Client: The target is the high-potential iron-sulfur protein from Vulcanimicrobiota bacterium.

Target sequence: MASFGGMVTRRSGAQSKATQASMRYQNTPNGSMHCALCRFFIPAHDANSNGSCQIVEGSISPNGYCIAFAAKSE

Starting antibody Fv: VH: DVKLVESGGGLVKPGGSLKLSCAASGFTFSDYSMSWVRQTPEKRLEWVAIIFFDGGTTYYSDSVKGRFTISRDNAKNTLYLQMSSLKSEDTAMYYCTRNRRPQSAIGTIPYWGQGTSVTVSS VL: DIQMTQSPASLSASVGETVTITCRASGNINNALAWYQQKQGKSPQLLVYNAKKLADGVPSRFSGSGSGTQYSLKINSLQPEDFGSYYCQHEFLYPSTFGGGTKLEIK

Co-folded model of the target and the binder:
């Protein structure tokens, strides 16, 4: 098929987030790993409330976990 | 030591098919997500596909989606790439790669095989 | 999809000089960035991950920096063995993409 000049049609530069299911999201930790320690986690103003994630869509518990976890200390 | 050995490359005509294999050793294969990365004759690196450690999720680059299938056989410690409807643009060195962390989707690549060459010539 | 723009495409420098290679991501990748070195005839080798962490065995004259969308690889006091090609890659989401590469020639 012909390319549209070889250009990506998306204008925002944003990447779509993954579904919670595809990243095996859970509301509980995996051992010591949990979203509050993840560099992709975006906390709410109240640190105990659900926030969001740069990788995974939807409401994210600070005590949750998914396989996209990346510790801030790495 | 981690070893990744690719095979199955060769010369093929456009529209043809080829199946690449990667024999893995030196680690618990089923713990790690695996990818294929290719390098074009112009020396560009292109990620091709990933299969997660549990075999349950795959992602493909747009350039190969619908034409290539990544798969793994955890009992044989082998990663595969089935390539179909090959185009001249698929000409590249194909590398088998392993992610850094076990049981993770994050794709840092400390381990690369030596590559197997695929030439699609019209 | 996140695109990686790497510059320069080629670079010449003398032994002992300091060089900097840059990558720009089209969206915030929050330090999910790796750098690879490839010597002629060899597979790529990981130099830096998480934007700033040196892989095992990588000399301290290499350093990664940056945040958000802007990242750099610096090589201090260039050595003859540093010639080759360098690539950045975002580790953020799929599809993953590489920068176009930088060929570093030592004079």
């Amino acid at each position: 098929m012909a390319s549209f000049g070889g250009m990506v049609t998306r204008r925002s530069g944003a990447q779509s987030k993954a579904t919670q299911a595809s990243m095996r999201y859970q509301n509980t930790p995996n051992g010591s790993m949990h979203c509050a320690l993840c560099r992709f986690f975006i906390p709410a103003h109240d640190a105990n409330s659900n926030g969001s994630c740069q990788i995974v869509e939807g409401s994210i518990s600070p005590n949750g976990y998914c396989i996209a976890f990346a510790a801030k200390s790495e | 030591d981690v070893k990744l050995v690719e095979s199955g490359g060769g010369l093929v005509k456009p529209g043809g098919s080829l199946k690449l294999s990667c024999a893995a050793s030196g680690f618990t294969f089923s713990d790690y997500s695996m990818s294929w990365v290719r390098q074009t004759p112009e020396k560009r690196l292109e990620w091709v596909a990933i299969i997660f450690f549990d075999g349950g999720t795959t992602y493909y680059s747009d350039s190969v989606k619908g034409r290539f299938t990544i798969s793994r056989d955890n009992a044989k410690n082998t990663l595969y790439l089935q390539m179909s409807s090959l185009k001249s643009e698929d000409t590249a060195m194909y590398y088998c790669t392993r992610n850094r962390r076990p049981q993770s989707a994050i794709g840092t690549i400390p381990y690369w095989g030596q590559g197997t060459s695929v030439t699609v010539s019209s | 999809d996140i695109q990686m723009t790497q510059s320069p495409a080629s670079l010449s420098a003398s032994v002992g000089e300091t060089v900097t290679i840059t990558c720009r991501a089209s969206g915030n990748i929050n330090n999910a960035l790796a750098w690879y070195q490839q010597k002629q005839g060899k597979s790529p080798q990981l130099l830096v991950y998480n934007a700033k962490k040196l892989a095992d065995g990588v000399p301290s004259r290499f350093s990664g920096s940056g945040s958000g969308t802007q990242y750099s690889l610096k090589i201090n006091s260039l050595q003859p063995e540093d010639f080759g090609s360098y690539y950045c890659q975002h580790e953020f989401l799929y599809p993953s993409t590489f920068g176009g590469g930088t060929k570093l020639e030592i004079k």

Consultant: Every structure and effect discussed here comes from computation, and none from experiment.

Client: Numbering each chain sequentially, what does light-chain G27A/K53Y do?

Consultant: The calculation disfavors it. Light-chain Gly27 in CDR-L1 has no stable contact with the target, while Lys53 in CDR-L2 lies against the target's Glu74. Tyrosine removes a positive charge beside that acid, which may matter. However, the mutant cannot be placed reliably on the target, and the two mutations cannot be separated. The starting sequence remains the working design.

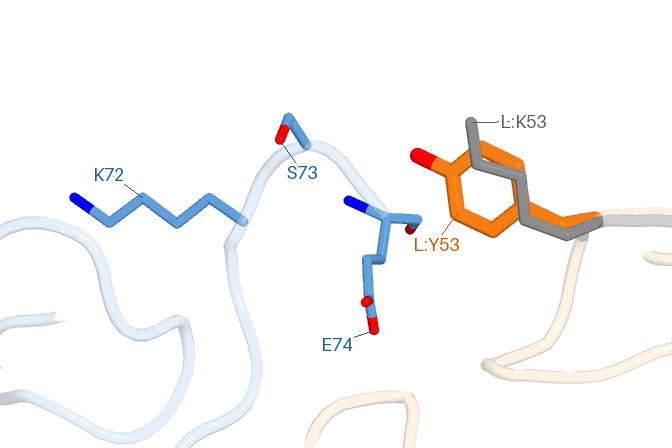
Light-chain K53Y overlaid near target Lys72, Ser73 and Glu74, with the old side chain gray, the new one orange and the target's residues blue. Dashes in these pictures mark polar contacts in a single prediction; the text goes by what most predictions agree on, which may be fewer bonds.

Client: What about light-chain L93P?

Consultant: This is also disfavored. Leu93 in CDR-L3 makes a hydrophobic contact with the target's Ile55. Proline has less reach and restricts the backbone, either of which could unsettle this version of the loop, though the mutant's position is too uncertain to tell.

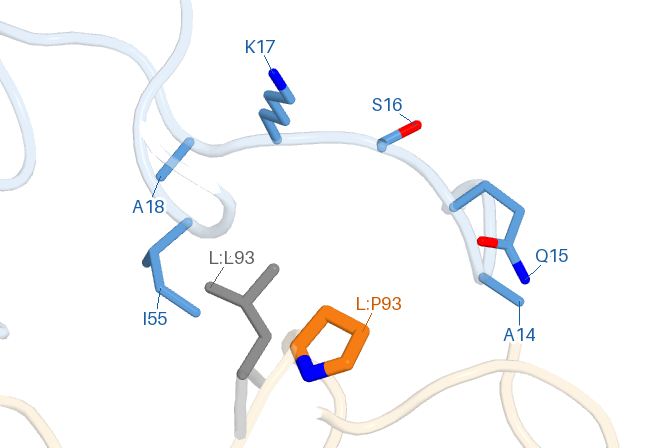
Light-chain L93P with target Gln15, Ala18 and Ile55.

Client: And heavy-chain G56A with light-chain N30G?

Consultant: The calculation disfavors the pair and gives no dependable structure. Heavy-chain Gly56 in CDR-H2 only grazes the target's Arg24. Light-chain Asn30 in CDR-L1 does much more, resting against target Phe40 and hydrogen bonding to Gln54 and the Arg39 backbone. Glycine has no side chain for that work, a plausible cause, although G56A may contribute.

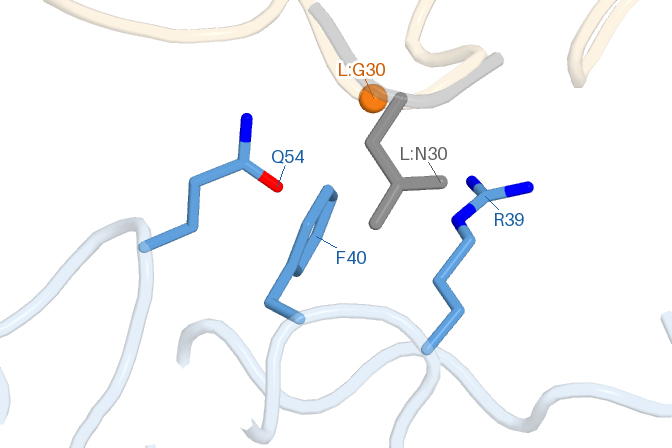
Light-chain N30G overlaid beside target Arg39, Phe40 and Gln54.

Client: How does heavy-chain Q103Y fare?

Consultant: It is disfavored. Gln103 in CDR-H3 makes only glancing contact with the target's Tyr65 and Ile67. With so little to lose and no trustworthy placement for the tyrosine mutant, the contacts do not explain the result.

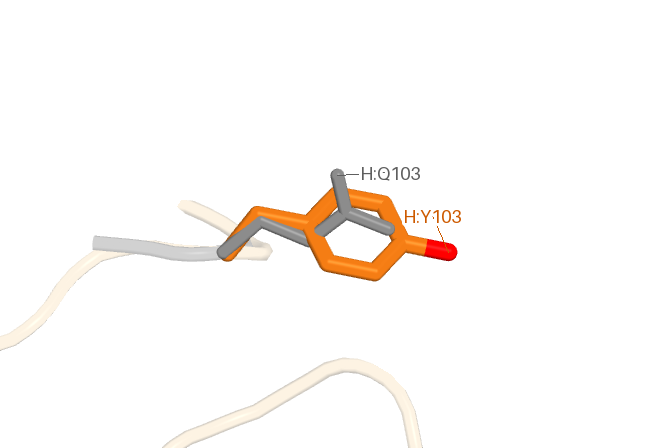
Heavy-chain Q103Y overlaid, with no target residue close enough to be drawn.

Client: What happens with light-chain F92Y?

Consultant: The calculation strongly disfavors it. Phe92 in CDR-L3 nestles against the target's Phe40, Gln54 and Ile55, a largely hydrophobic patch. Tyrosine adds just a hydroxyl, but that group needs room and a hydrogen-bond partner. I infer that the patch accommodates it poorly, since the modelled complex is unreliable.

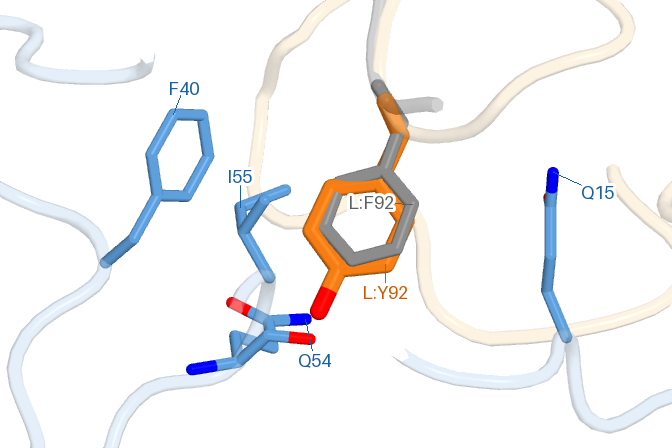
Light-chain F92Y overlaid among target Gln15, Phe40, Gln54 and Ile55.

Client: Take heavy-chain R100K together with light-chain L93S.

Consultant: That combination is strongly disfavored, and its placement is unresolved. Heavy-chain Arg100 in CDR-H3 forms a salt bridge with the target's Glu74. Lysine keeps the charge but is shorter and lacks arginine's broad hydrogen-bonding head. Meanwhile serine puts a small polar group where light-chain Leu93 meets target Ile55. Either change could be responsible.

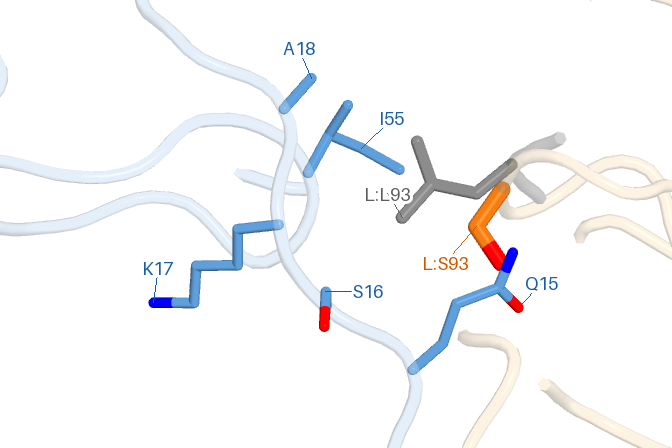
Light-chain L93S overlaid near target Gln15, Ala18 and Ile55.

Client: And heavy-chain R100Q alone?

Consultant: It too is strongly disfavored by the calculation. Glutamine can hydrogen bond but is neutral, so it cannot reproduce the salt bridge to target Glu74. No convincing complex emerges, but this single mutation suggests that the working design relies on the arginine.

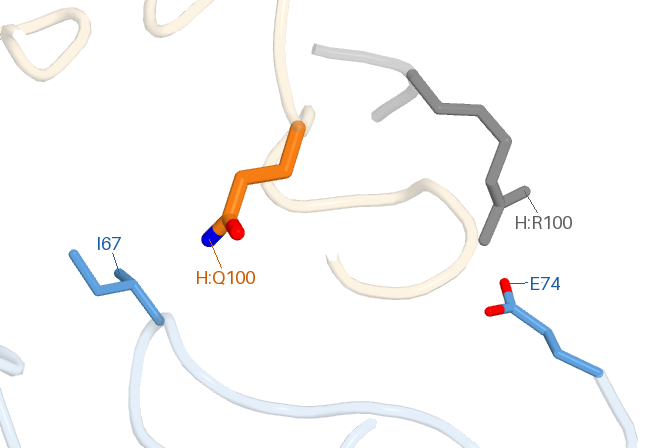
Heavy-chain R100Q overlaid with target Ile67 and Glu74.

Client: What comes of heavy-chain Y59T with light-chain L93I?

Consultant: The calculation disfavors this by a wide margin. Heavy-chain Tyr59 in CDR-H2 brushes Ser22 and Met23 in a target helix, and threonine has far less reach. Isoleucine keeps light-chain position 93 hydrophobic beside target Ile55 but changes its shape. The mutant has no reliable docking geometry, and this pair alone cannot tell us which matters more.

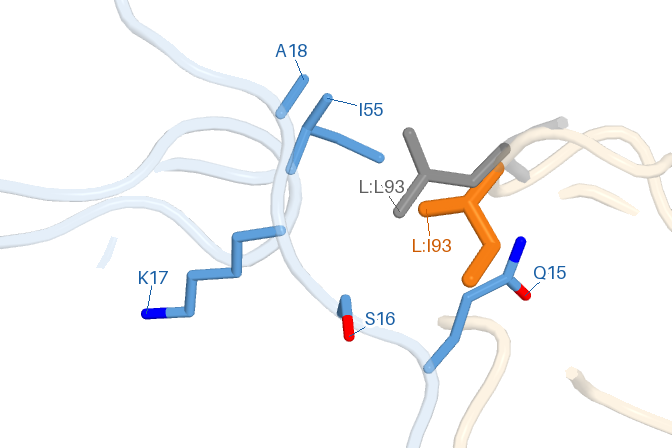
Light-chain L93I, from the double mutant, overlaid near target Gln15, Ala18 and Ile55.

Client: How about heavy-chain I106F?

Consultant: It is disfavored. Ile106 in CDR-H3 sits against the target's small Ala68. Phenylalanine is also hydrophobic, but its long, rigid ring may fit that spot less well. This is an inference, as the new contacts are uncertain.

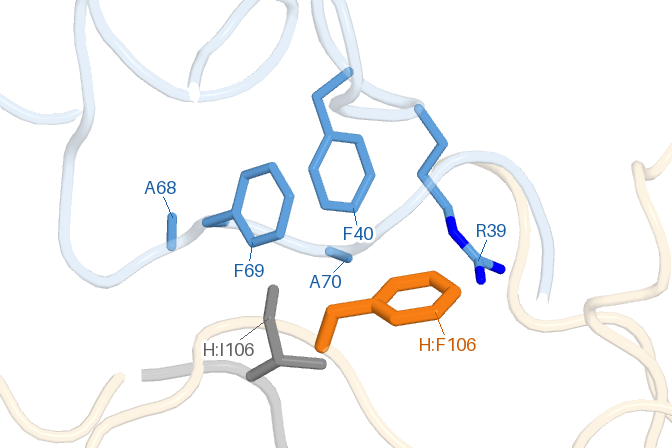
Heavy-chain I106F with target Phe40, Ala68, Phe69 and Ala70.

Client: What do heavy-chain G56D/S104F do?

Consultant: Together they are strongly disfavored. Gly56 lies at the fringe of target Arg24, and Ser104 in CDR-H3 just reaches target Ile67. An acid near arginine and a ring near isoleucine sound complementary, yet the calculation finds no clear arrangement. Both replace small loop residues, so crowding or backbone strain is possible at either site.

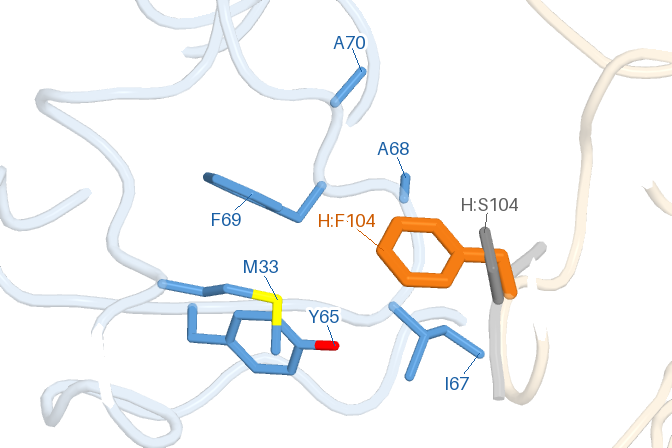
Heavy-chain S104F overlaid near target Tyr65, Ile67 and Ala68.

Client: What about light-chain L93I by itself?

Consultant: The calculation disfavors it, again without a secure placement. Isoleucine branches closer to the backbone than leucine, which could alter the loop or its fit against target Ile55. Hydrophobicity alone seems insufficient here. The penalty is smaller than when heavy-chain Y59T accompanies it, suggesting that losing Tyr59 carries its own cost.

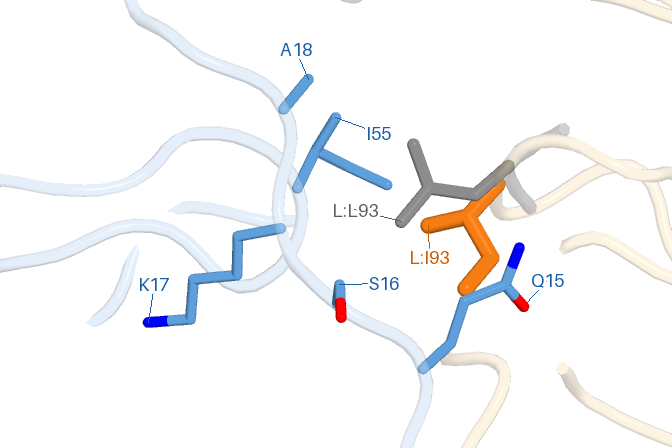
Light-chain L93I overlaid beside target Gln15, Ala18 and Ile55.

Client: And heavy-chain T57S with light-chain G27S?

Consultant: These are strongly disfavored. Heavy-chain Thr57 in CDR-H2 hydrogen bonds to target Arg24, and serine keeps the hydroxyl while dropping a methyl that may help orient it. Light-chain Gly27 has no lasting target contact, though both mutants that replace it are disfavored, so its backbone freedom might matter. Neither idea is isolated, and the mutant's contacts are unknown.

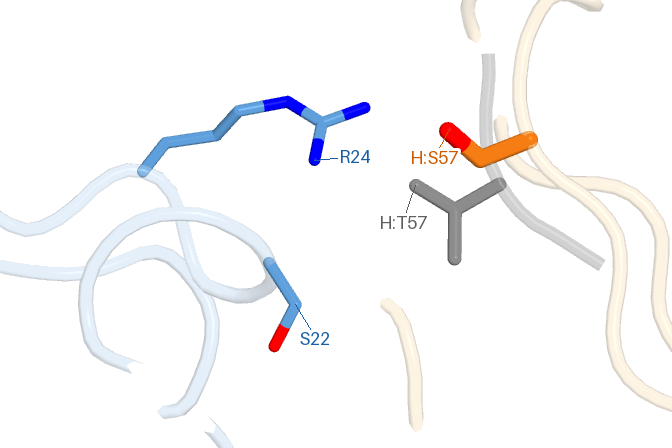
Heavy-chain T57S overlaid with target Ser22 and Arg24.

Client: How does light-chain H90T/F92Q come out?

Consultant: The calculation strongly disfavors it and cannot settle on a complex. His90 in CDR-L3 only skims target Gln15. Glutamine at 92 would bring a polar amide to the target's Phe40 and Ile55, echoing the possible problem with tyrosine, but H90T could share the blame.

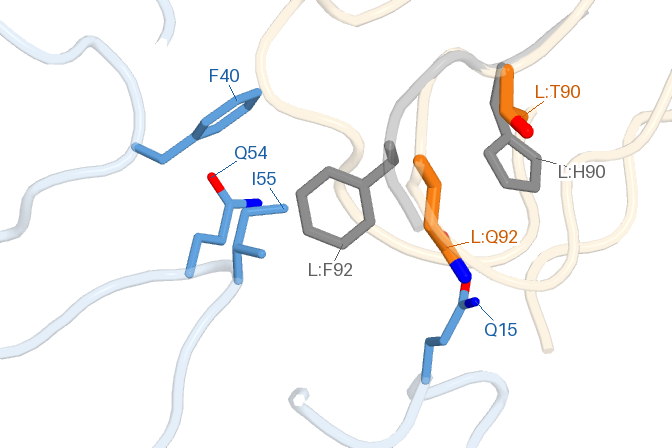
Light-chain H90T/F92Q overlaid near target Gln15, Phe40, Gln54 and Ile55.

Client: What about light-chain F92L?

Consultant: This is favored by the calculation and becomes the working design. Leu92 meets the same target residues as phenylalanine: Phe40, Gln54 and Ile55. Since the partners are unchanged, I infer a better fit from a smaller, more flexible side chain that stays nonpolar. The patch apparently does not require an aromatic ring.

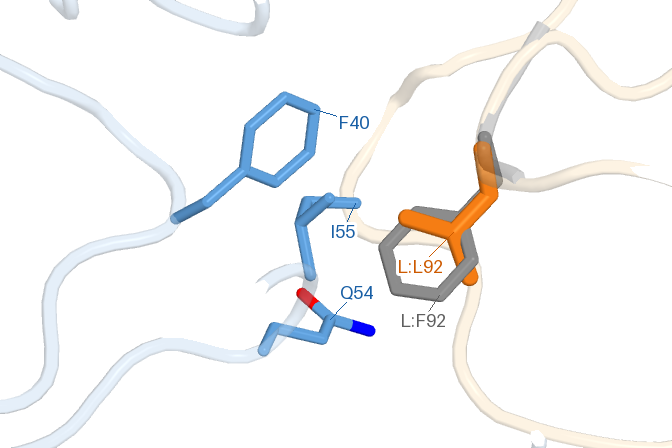
Light-chain F92L with target Phe40, Gln54 and Ile55.

Client: On that background, what do heavy-chain F53L/G56K do?

Consultant: They are strongly disfavored, leaving no credible placement. Phe53 in CDR-H2 leans on target Ile67, and leucine may cover it less well. Lysine at 56 would put a positive charge near target Arg24. However, the mutants containing alanine or aspartate there are disfavored too, so losing glycine could matter more than charge. Each includes a second mutation, which leaves the question open.

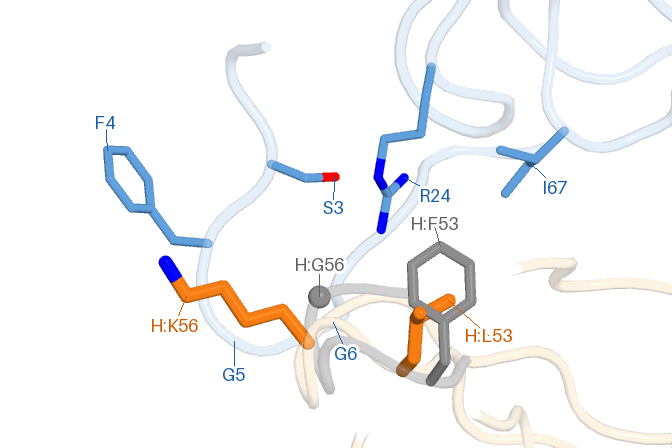
Heavy-chain F53L/G56K overlaid near target residues including Arg24 and Ile67.

Client: And heavy-chain G55W?

Consultant: The calculation disfavors it. Neither glycine nor tryptophan at this CDR-H2 position makes a persistent target contact, so the large ring gains nothing. Elsewhere, light-chain Asn30 loses its packing against target Phe40. That hints at a shift across the interface, although the contacts do not show how it arises.

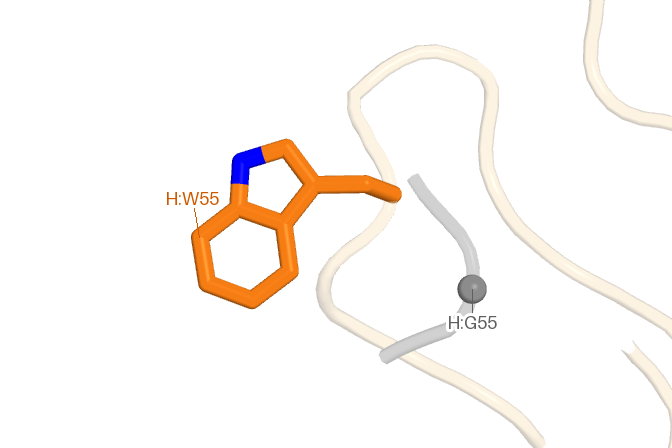
Heavy-chain G55W, with no target residue near enough to be drawn.

Client: What happens with heavy-chain R101L plus light-chain L93P?

Consultant: The pair is strongly favored by the calculation and is carried forward. Heavy-chain Arg101 in CDR-H3 hydrogen bonds to the target's Phe69 backbone in the starting design, but in the working design it only brushes Met33 and Glu74. Leucine there has no consistent target contact, and light-chain Pro93 touches target Ile55 more lightly than Leu93 does.

The gains appear elsewhere. Heavy-chain Ile106 moves from target Ala68 to Ala70, and light-chain Asn30 adds packing and a hydrogen bond from its own backbone to target Arg39. In exchange, light-chain Asn50 stops packing against that arginine, and light-chain Leu92 against target Gln54. The loops may be settling into a better arrangement. L93P alone is disfavored in the starting design, so its effect may depend on F92L or R101L, or R101L may outweigh it. Neither mutation can take sole credit.

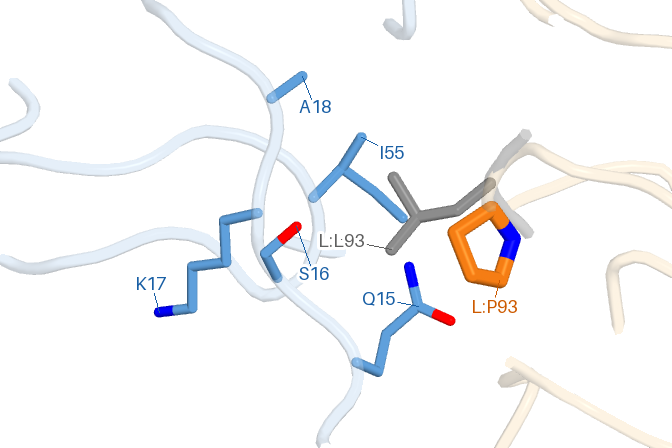
Light-chain L93P with target Gln15, Lys17, Ala18 and Ile55.

Client: Which design is best overall?

Consultant: The one carrying heavy-chain R101L and light-chain F92L/L93P. It is strongly favored over the start, and its predicted interface is moderately confident.

Final sequence: VH: DVKLVESGGGLVKPGGSLKLSCAASGFTFSDYSMSWVRQTPEKRLEWVAIIFFDGGTTYYSDSVKGRFTISRDNAKNTLYLQMSSLKSEDTAMYYCTRNRLPQSAIGTIPYWGQGTSVTVSS VL: DIQMTQSPASLSASVGETVTITCRASGNINNALAWYQQKQGKSPQLLVYNAKKLADGVPSRFSGSGSGTQYSLKINSLQPEDFGSYYCQHELPYPSTFGGGTKLEIK

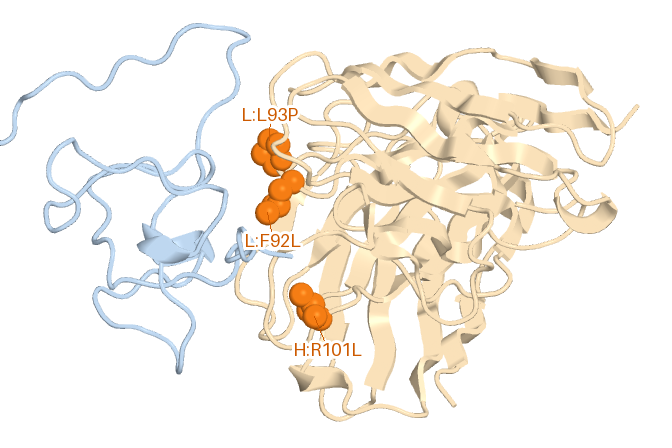
The whole final complex, with the target pale blue, the binder pale orange and the side chains that differ from the start as orange spheres.

Client: So what does this target want from a binder?

Consultant: The predictions favor two hydrophobic contact areas bordered by polar bonds. In the heavy chain, aromatic Phe52, Phe53 and Tyr59 and small Ala105 together cover target Met23 and Ile67. Heavy-chain Ser104 and Ala105 hydrogen bond to the Ile67 backbone, and aliphatic Ile106 meets target Ala70. The target's Arg24 takes a salt bridge from heavy-chain Asp54 and a hydrogen bond from Thr57.

In the light chain, the predictions favor a compact nonpolar residue at 92, where leucine finally contacts target Phe40, Ile55 and Ala68. Light-chain Asn28, Asn30 and Asn31 supply hydrogen bonds around target Gln54 and Arg39, and Lys53 lies against target Glu74. Heavy-chain Arg100 looks worth keeping, although its salt bridge is absent from the final model.

The predictions argue against polar groups at light-chain 92, larger aromatic residues at heavy-chain 55, 103 and 106, and, less certainly, replacing heavy-chain Gly56 or light-chain Gly27 and Asn30. They favor light-chain Pro93 only in company with light-chain Leu92 and heavy-chain Leu101, so those three are best kept together.